# Mutating a minibinder against an HSP90-like ATPase domain

The target is a histidine kinase/HSP90-like ATPase domain-containing protein from Chloroflexota.

Target sequence: MQTESITIHATDNDILLPTTHLRELLMANHVSEEIIKSCETALADLLKKIVVDAYHNDEQQLITVNISYNGKGVYIETQDEGSPSEIPVHNVIMAKNLLPPESENEVDTQTKTKQSILDEVWYEVDMGKNIWQLVKYL

Starting minibinder: DDNYRFTFRKREIKNGVALLSRLFDMAGNLLFEIELVYSDGEAVLSVYLDPDAPDEAKARYQRVKATYEEVAEILLN

Modelled complex:
């Protein structure tokens, strides 16, 4: 298992550091572009949500991103010390928005299956720390 | 929140999703558990609340349960 750890400031510009690293790691391991895009998009959206909802755009704050890869899957963990989420529905809705968006914008049909580009999403609050885990199986 | 450990899990399943929330005290006792399984157009909500849980945990249970009911409505519509 390969594991990489990256700490960034809570800014939109810094989000590119872990998402670019994730793409490079997965490309080096010959992961399909479809899976790479899924993981990259999910991580970027999660980091943007942490910046806004957990840290309220306070750019002094830090986010730690741990990326792990093995033959079974891609495992991404983020940690922040921001405001905890008490309403998990946002994560269900966020996962719905990780599909290509054109049908949601242009058709009256909502995607009732709420299919996500990730296989598992985990959230825990431990000792004042928010921990997210994103899992995509190969 | 240093007095409790809250966990949430979302798992994609075939034609649906499973959501699970649990609250533990710092001793590791389960105070509540709420599970929503949505599959093939049906939603099943399963709940557990420790009757001896502190009032604060019971109030939190009601808020999380209401959120799960809202998610079920979104998924069914």
């Amino acid at each position: 298992m390969q594991t990489e750890s990256i700490t960034i400031h809570a800014t939109d510009n810094d989000i590119l550091l872990p998402t670019t690293h994730l793409r490079e790691l997965l490309m080096a391991n010959h992961v399909s572009e479809e899976i790479i895009k899924s993981c990259e998009t999910a991580l970027a959206d999660l980091l943007k949500k942490i910046v806004v909802d957990a840290y309220h755009n306070d750019e002094q704050q830090l986010i730690t991103v741990n990326i792990s890869y093995n033959g079974k899957g891609v495992y991404i963990e983020t940690q922040d010390e921001g405001s905890p989420s008490e309403i998990p529905v946002h994560n269900v809705i966020m996962a719905k928005n990780l599909l290509p968006p054109e049908s949601e914008n242009e058709v009256d049909t909502q995607t009732k299956t709420k299919q996500s580009i990730l296989d598992e999403v985990w959230y825990e609050v431990d000792m004042g720390k928010n921990i997210w885990q994103l899992v995509k199986y190969l | 929140d240093d007095n409790y450990r809250f966990t949430f899990r979302k798992r994609e399943i075939k034609n649906g999703v499973a959501l699970l929330s649990r609250l533990f005290d710092m001793a590791g006792n389960l105070l509540f558990e709420i599970e929503l399984v949505y599959s093939d157009g049906e939603a099943v909500l399963s709940v557990y609340l420790d009757p001896d849980a502190p009032d604060e945990a019971k109030a939190r249970y009601q808020r999380v349960k209401a959120t799960y009911e809202e998610v079920a409505e979104i998924l069914l519509n």

Nothing here is measured at the bench: the structures and the effect of each mutation are all computed predictions.

## Trial 1: Thr67Ser

As I read the prediction, Thr67Ser is a non-event for binding. Thr67, on the binder's helix, rests against the target's Ile87. Serine, a methyl group smaller, only grazes target Ile87, Val89 and His90, but the binder shifts, bringing its Phe6 against target Pro88 and its Phe8 and Tyr68 against target Val89. These changes may cancel out. The starting design remains the running best.

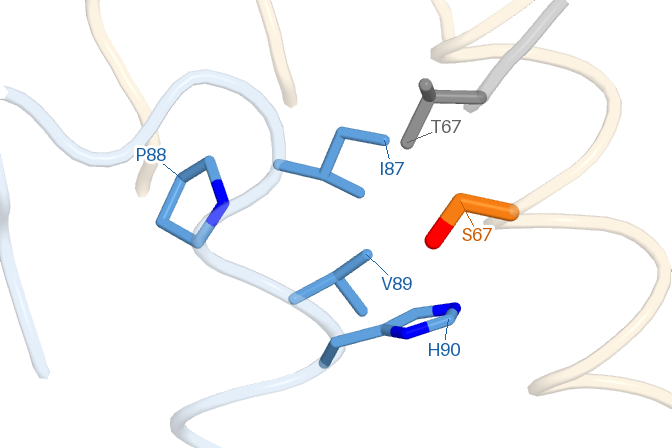
Thr67Ser, with the old side chain in gray, the new one in orange, and target Ile87, Pro88, Val89 and His90 in blue. Here and below, any dashes link polar atoms that lie close in one sampled model; a bond that most other predictions lack is treated as absent in the text.

## Trial 2: Lys10Ile

The Lys10Ile variant, built from the running best, is predicted to be neither a stronger nor a weaker binder. Lys10, on the binder's first strand, makes a backbone hydrogen bond to target Val121. With isoleucine the binder moves, and this residue bonds instead to target Tyr123 while touching Val92, Ala95 and Tyr123. The new packing may be offset by binder Arg5 losing its packing against target Glu124 and binder Arg9 its salt bridge to target Glu120. Lysine stays.

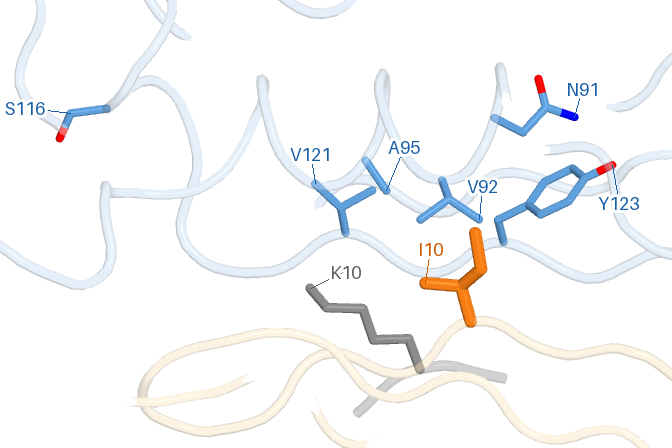
Lys10Ile beside target Val92, Ala95, Val121 and Tyr123.

## Trial 3: Met26Arg

With Met26Arg in place, the binder is predicted to hold the target far more tightly. Met26 sits in a binder loop and has no lasting contact with the target. Arginine forms a salt bridge with target Asp126 and lies against Met127, a natural fit for a long side chain with a positive tip. Binder Arg5, Phe6 and Lys10 also gain packing against target Asp126, Val125 and Leu98, respectively. This becomes the running best.

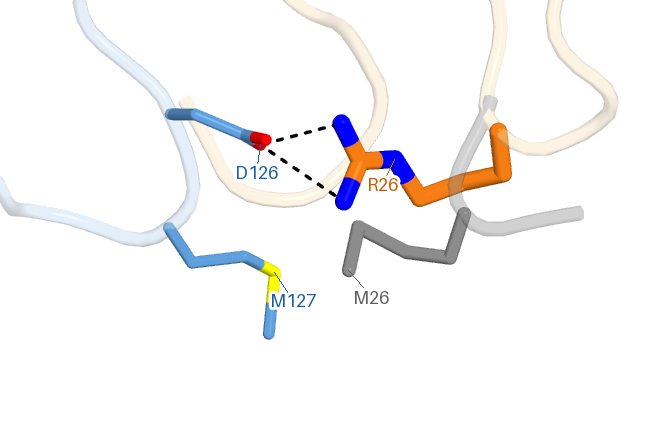
Met26Arg with target Asp126 and Met127.

## Trial 4: Phe6Arg and Phe8Leu

The variant carrying Phe6Arg and Phe8Leu is expected to associate with the target far less readily than the running best. Both phenylalanines project from the binder's first strand onto target Tyr123, and their backbones pair with target Val125 and Tyr123, respectively. The variant cannot be placed reliably on the target. Lost aromatic packing is a plausible cause, though I cannot divide the blame, and neither mutation is kept.

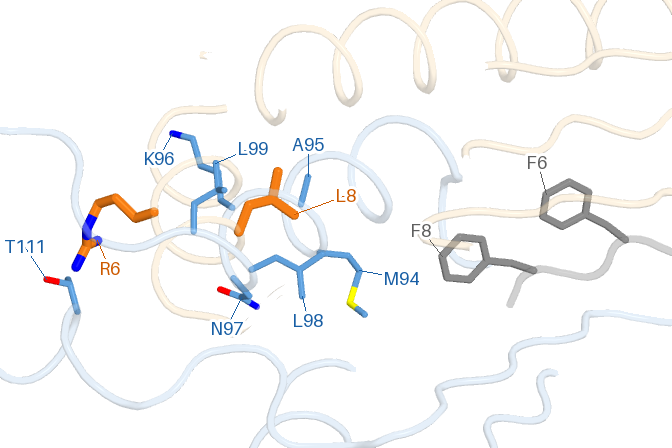
Phe6Arg and Phe8Leu laid onto the earlier design's pose, with target residues including Met94, Ala95 and Leu98.

## Trial 5: Val17Ile

Val17Ile makes no real difference to predicted binding. Val17, on the binder's second strand, touches target Leu98. Isoleucine, although larger, keeps no consistent contact, while binder Phe6 picks up target Pro88. I infer that the Leu98 contact is minor or easily replaced. The running best is unchanged.

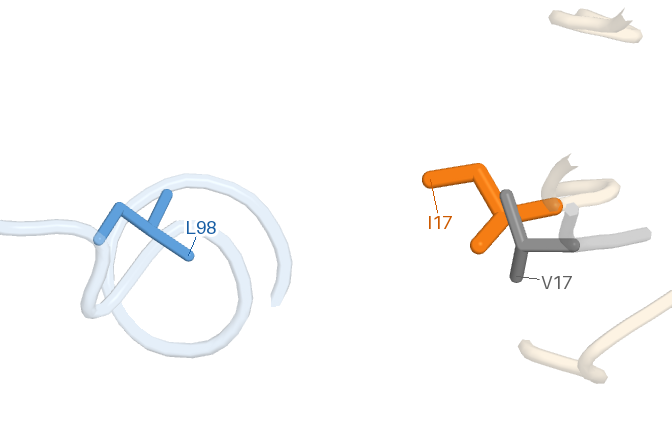
Val17Ile near target Leu98.

## Trial 6: Phe8Arg and Ile74Leu

Introduced together, Phe8Arg and Ile74Leu give a predicted affinity that is badly compromised. In the running best, Phe8 lies against target Tyr123, and Ile74 on the binder's helix meets target Val92. No trustworthy arrangement emerges for the variant. I suspect the charge replacing an aromatic ring, but the helix mutation may contribute too. Both are dropped.

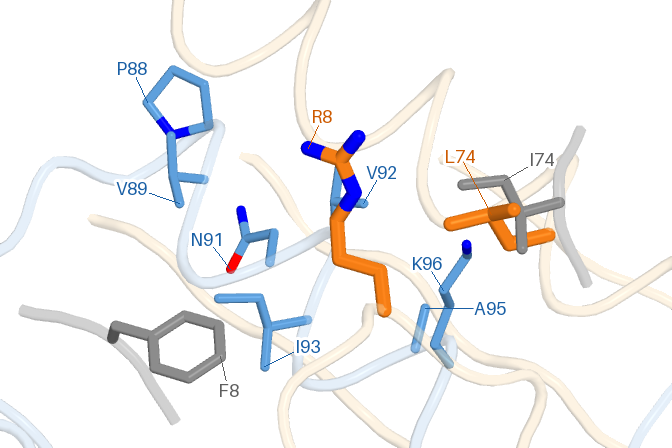
Phe8Arg and Ile74Leu laid onto the earlier design's pose, with target residues including Pro88, Val89 and Val92.

## Trial 7: Lys10Gln

To my eye, Lys10Gln is a gain for predicted binding. The backbone hydrogen bond to target Val121 survives, while the binder shifts and the side chain leaves target Leu98 and Val121 for Ile93. A neutral amide may suit these hydrophobic neighbors better than lysine's charge. The gain comes even though binder Arg9 loses its salt bridge to target Glu120, and Gln10 joins Arg26 in the running best.

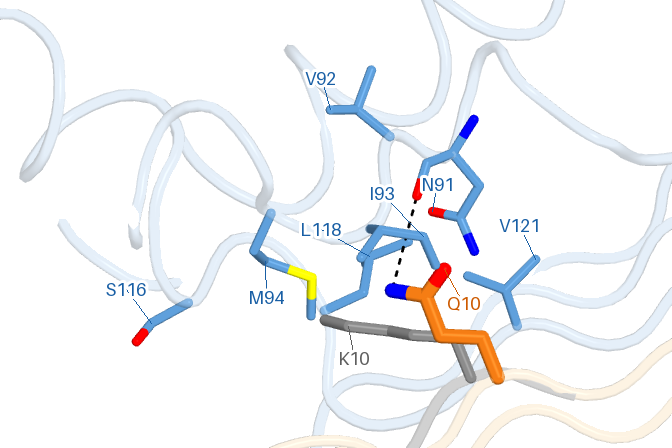
Lys10Gln among target Val92, Ile93, Met94 and Val121.

## Trial 8: Arg26Tyr

Built from the running best, the Arg26Tyr variant is modelled as a much weaker binder. Tyrosine still lies against target Met127 but cannot replace the salt bridge to Asp126. Since methionine also does much worse than arginine in this binder loop, the charge pair probably matters more than bulk. Arginine is retained.

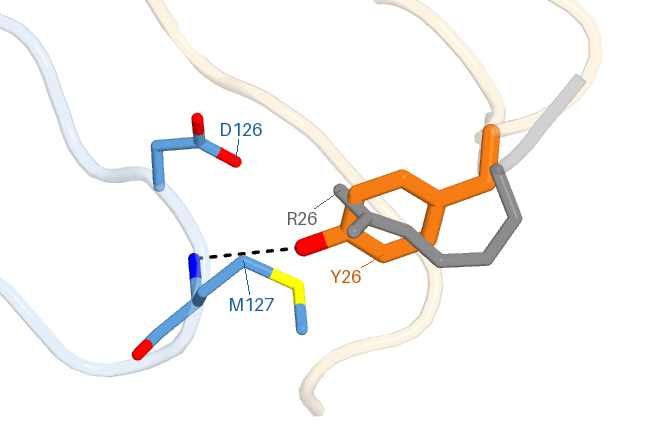
Arg26Tyr with target Asp126 and Met127.

## Trial 9: Gln10Ile

Once Gln10Ile is made, the binder is predicted to hold the target more loosely. Isoleucine keeps the backbone bond to target Val121 and trades Ile93 for Val92. As the binder resettles, its Arg26 comes off target Met127 and its Arg63 loses a salt bridge to target Glu86. The cost may therefore lie away from the mutation itself. Glutamine stays.

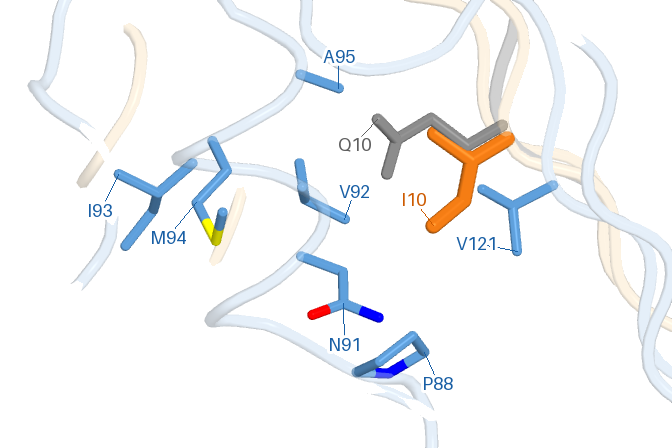
Gln10Ile beside target Val92, Ile93 and Val121.

## Trial 10: Asp2Met and Arg5Leu

The variant with Asp2Met and Arg5Leu is computed to associate far less readily than the running best. Asp2, in a binder loop, only brushes target Met127 and Gly128, whereas methionine settles against Met127. On the first strand, Leu5 preserves arginine's packing against target Glu124 and Asp126 but forfeits the salt bridge to Glu124. Binder Thr7 also leaves target Glu124, and binder Arg26 leaves target Met127. Either mutation could contribute, and neither is carried forward.

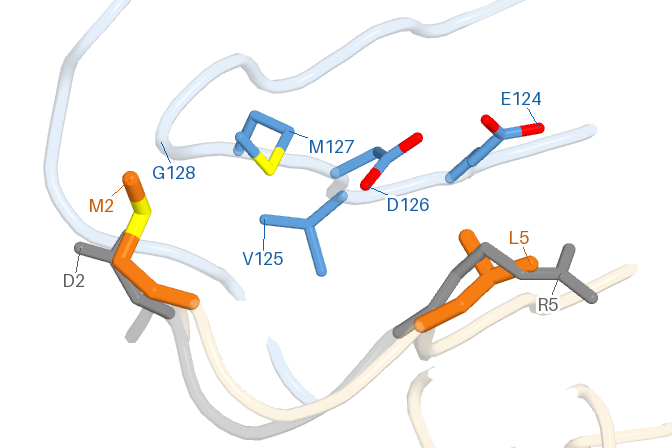
Asp2Met and Arg5Leu along target Glu124 through Gly128.

## Trial 11: Arg5Met

Arg5Met makes predicted binding weaker. Methionine covers target Glu124 and Asp126 as arginine does, and the only contact lost is the salt bridge to Glu124. This is cleaner evidence that the target's acidic patch wants a positive charge opposite it. The running best keeps Arg5.

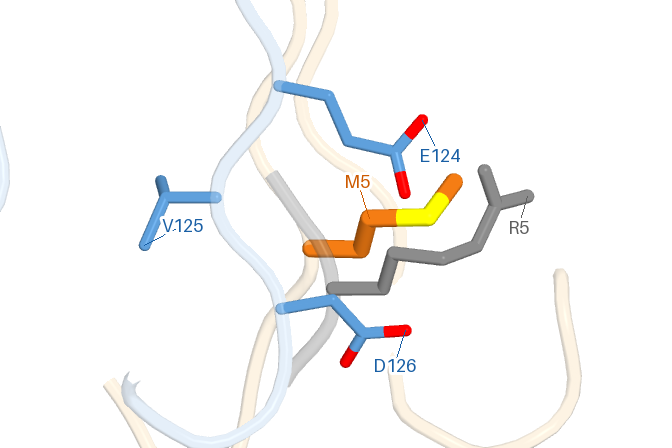
Arg5Met opposite target Glu124, Val125 and Asp126.

## Trial 12: Asp2Phe and Phe6Lys

Put into the binder, Asp2Phe and Phe6Lys severely reduce the computed affinity. Binder Asp2 hardly reaches the target, while Phe6 nestles against target Tyr123 and Val125. The variant finds no dependable docking position, so I have no new contacts to inspect. Lysine seems a poor match for that nonpolar surface, but its effect is not isolated. Both mutations are discarded.

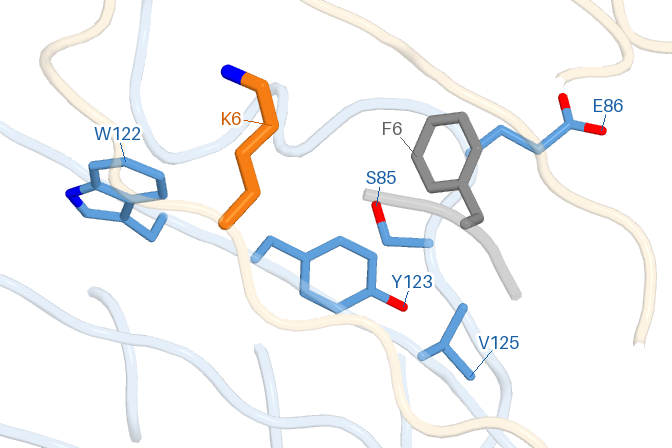
Phe6Lys laid onto the earlier design's pose, with target residues including Trp122, Tyr123 and Val125.

## Trial 13: Phe8Leu and Arg60Tyr

The way I see it, Phe8Leu with Arg60Tyr is a large loss for predicted binding. Binder Leu8 retains the backbone bond and packing with target Tyr123 but, unlike phenylalanine, misses Pro88. On the binder's helix, Tyr60 gives up arginine's contact with target Glu86. The binder also moves, and its Arg63 no longer pairs with that glutamate. Both strand and helix suffer, so I cannot single out either mutation. The running best stands.

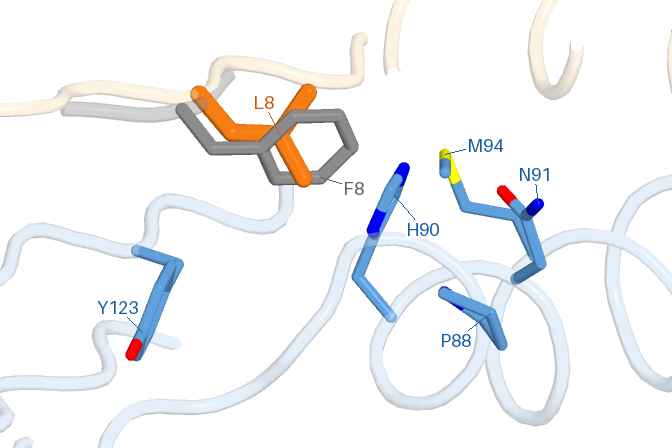
Phe8Leu with target Pro88, His90, Met94 and Tyr123.

## Trial 14: Asp2Glu and Phe8Val

The variant combining Asp2Glu and Phe8Val is predicted to be a far weaker binder than the running best. Glutamate preserves the charge at a binder position that scarcely meets the target, whereas valine removes the ring spanning target Pro88 and Tyr123. The missing ring is my likelier suspect, although the modelled complex is too uncertain to show what happens. Neither mutation is kept.

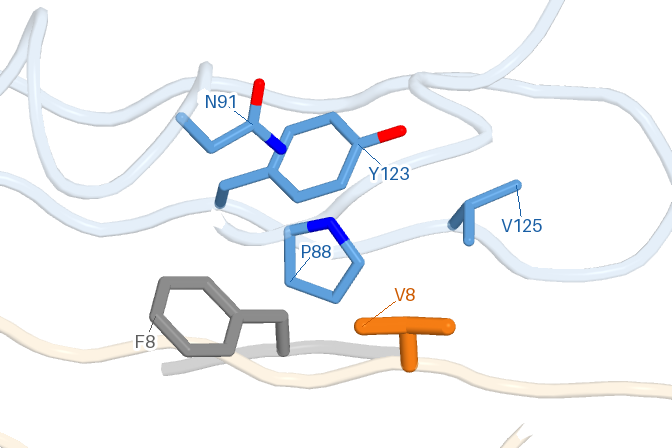
Phe8Val near target Pro88, Asn91, Tyr123 and Val125.

## Trial 15: Gln10Asn

With Gln10Asn, the binder is expected to grip the target much more loosely. Asparagine maintains the backbone bond to target Val121, but it loses the packing against Ile93 and hydrogen-bonds to the backbone of target Asn91. The amide is the same and the side chain just one methylene shorter, so reach appears to matter as well as neutrality. Glutamine is retained.

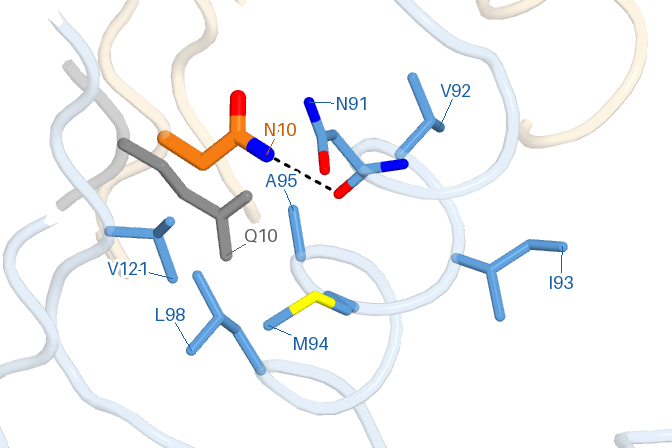
Gln10Asn beside target Asn91, Ile93 and Val121.

## Trial 16: Ile34Pro

The Ile34Pro variant is predicted to associate more readily than the running best. Position 34 lies on the binder's third strand, and neither residue has a persistent contact with the target. Elsewhere, binder Phe8 gains packing against target Val89, and binder Arg63 against target Glu86. Proline restricts the backbone and might adjust the sheet, but direct contacts do not explain the result. Pro34 is carried forward.

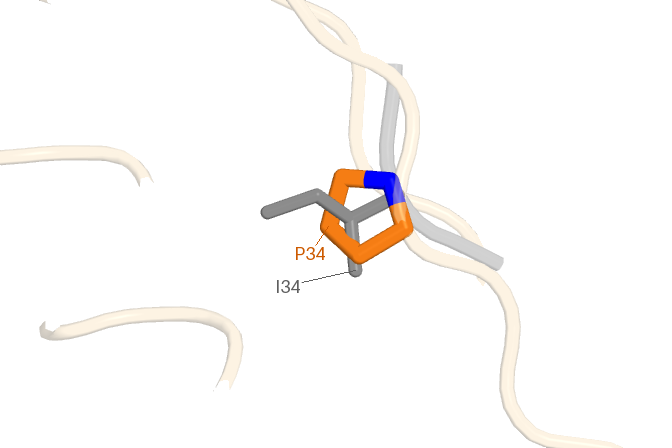
Ile34Pro, with no target residue close enough to be drawn.

## Trial 17: Glu12Val and Thr67Ser

Glu12Val and Thr67Ser together make predicted binding stronger. Glu12, on the binder's first strand, makes a backbone bond to target Asp119 but brings like charges close together. Valine keeps the bond and the packing without that repulsion. Binder Ser67 touches target Ile87 as threonine does, while binder Arg63 loses its packing against target Glu86.

Thr67Ser alone is neutral in the starting design, which points toward charge relief, but the background now differs and Glu12Val is not tested alone. Both mutations enter the running best.

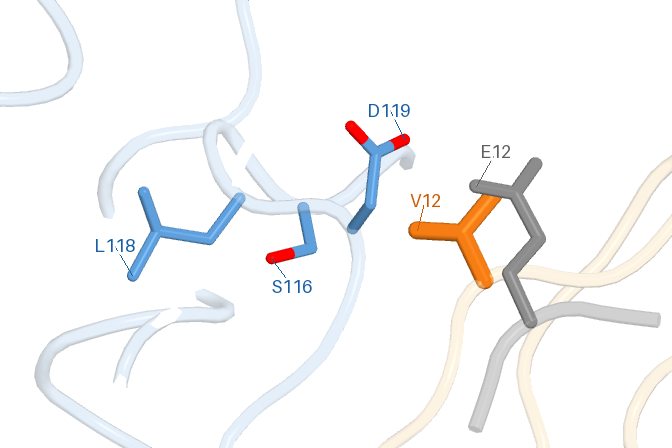
Glu12Val with target Ser116, Leu118 and Asp119.

## Trial 18: Arg5Leu and Arg9Asn

Introduced into the binder, Arg5Leu and Arg9Asn give a much lower predicted affinity. Binder Arg5 forms the salt bridge to target Glu124, and binder Arg9 lies along target Trp122. The variant strips both charges from the first strand and has no convincing placement on the target. That agrees with the cost of Arg5Met, though the share due to Arg9Asn is unknown. Both arginines stay.

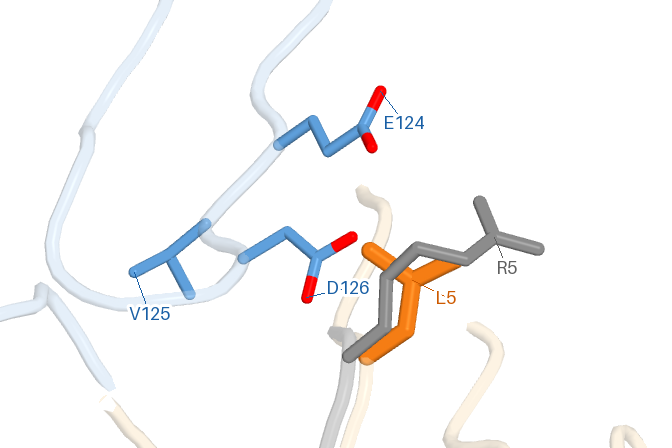
Arg5Leu laid onto the earlier design's pose, with target Glu124, Val125 and Asp126.

## Trial 19: Phe6Ile

On my reading, Phe6Ile is a heavy loss for predicted binding. Isoleucine keeps the backbone bond and packing with target Val125 but loses the ring's contacts with Pro88 and Tyr123. Because this mutation comes alone, it suggests that being hydrophobic and strand-friendly is not enough here, and that phenylalanine's broad face matters. The mutation is rejected.

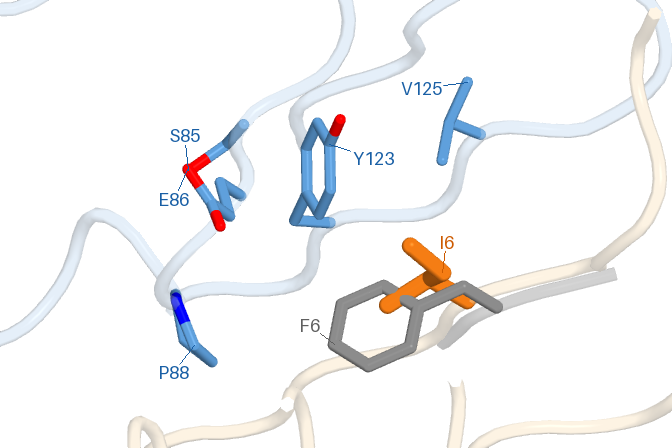
Phe6Ile with target Pro88, Tyr123 and Val125.

## The overall best

The best design is the one from trial 17, carrying Lys10Gln, Glu12Val, Met26Arg, Ile34Pro and Thr67Ser. It is predicted to bind far better than the starting design, and its interface is modelled with confidence.

Final sequence: DDNYRFTFRQRVIKNGVALLSRLFDRAGNLLFEPELVYSDGEAVLSVYLDPDAPDEAKARYQRVKASYEEVAEILLN

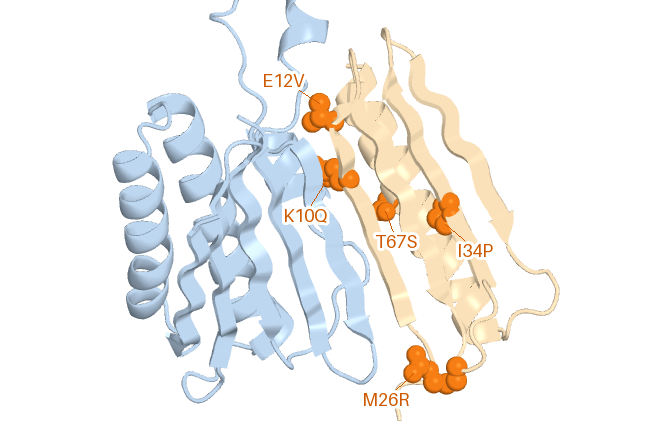
The whole final complex, with the target in pale blue, the binder in pale orange, and side chains that differ from the start as orange spheres.

## What this target wants from a binder

The predictions favor a strand that pairs with the target's own, with binder positions 6, 8, 10 and 12 making backbone hydrogen bonds to target Val125, Tyr123, Val121 and Asp119. They favor phenylalanine at binder positions 6 and 8, against target Pro88 and Tyr123. The evidence is direct for position 6, while position 8 is only ever changed alongside another residue.

They also favor matching the target's acidic residues, with arginine at binder position 5 for Glu124 and at position 26 for Asp126, and probably an uncharged residue at position 12 beside Asp119. At binder position 10, glutamine does better than lysine, isoleucine or asparagine, suggesting a need for a neutral, polar side chain with enough reach. On the binder's helix, Arg63 pairs with target Glu86, and either serine or threonine serves at position 67 against target Ile87. Binder Pro34 helps for reasons that remain unclear.

The changes to avoid are replacing the phenylalanines with charged or smaller aliphatic side chains, trading the salt bridges at binder positions 5 and 26 for packing alone, and shortening the binder's Gln10.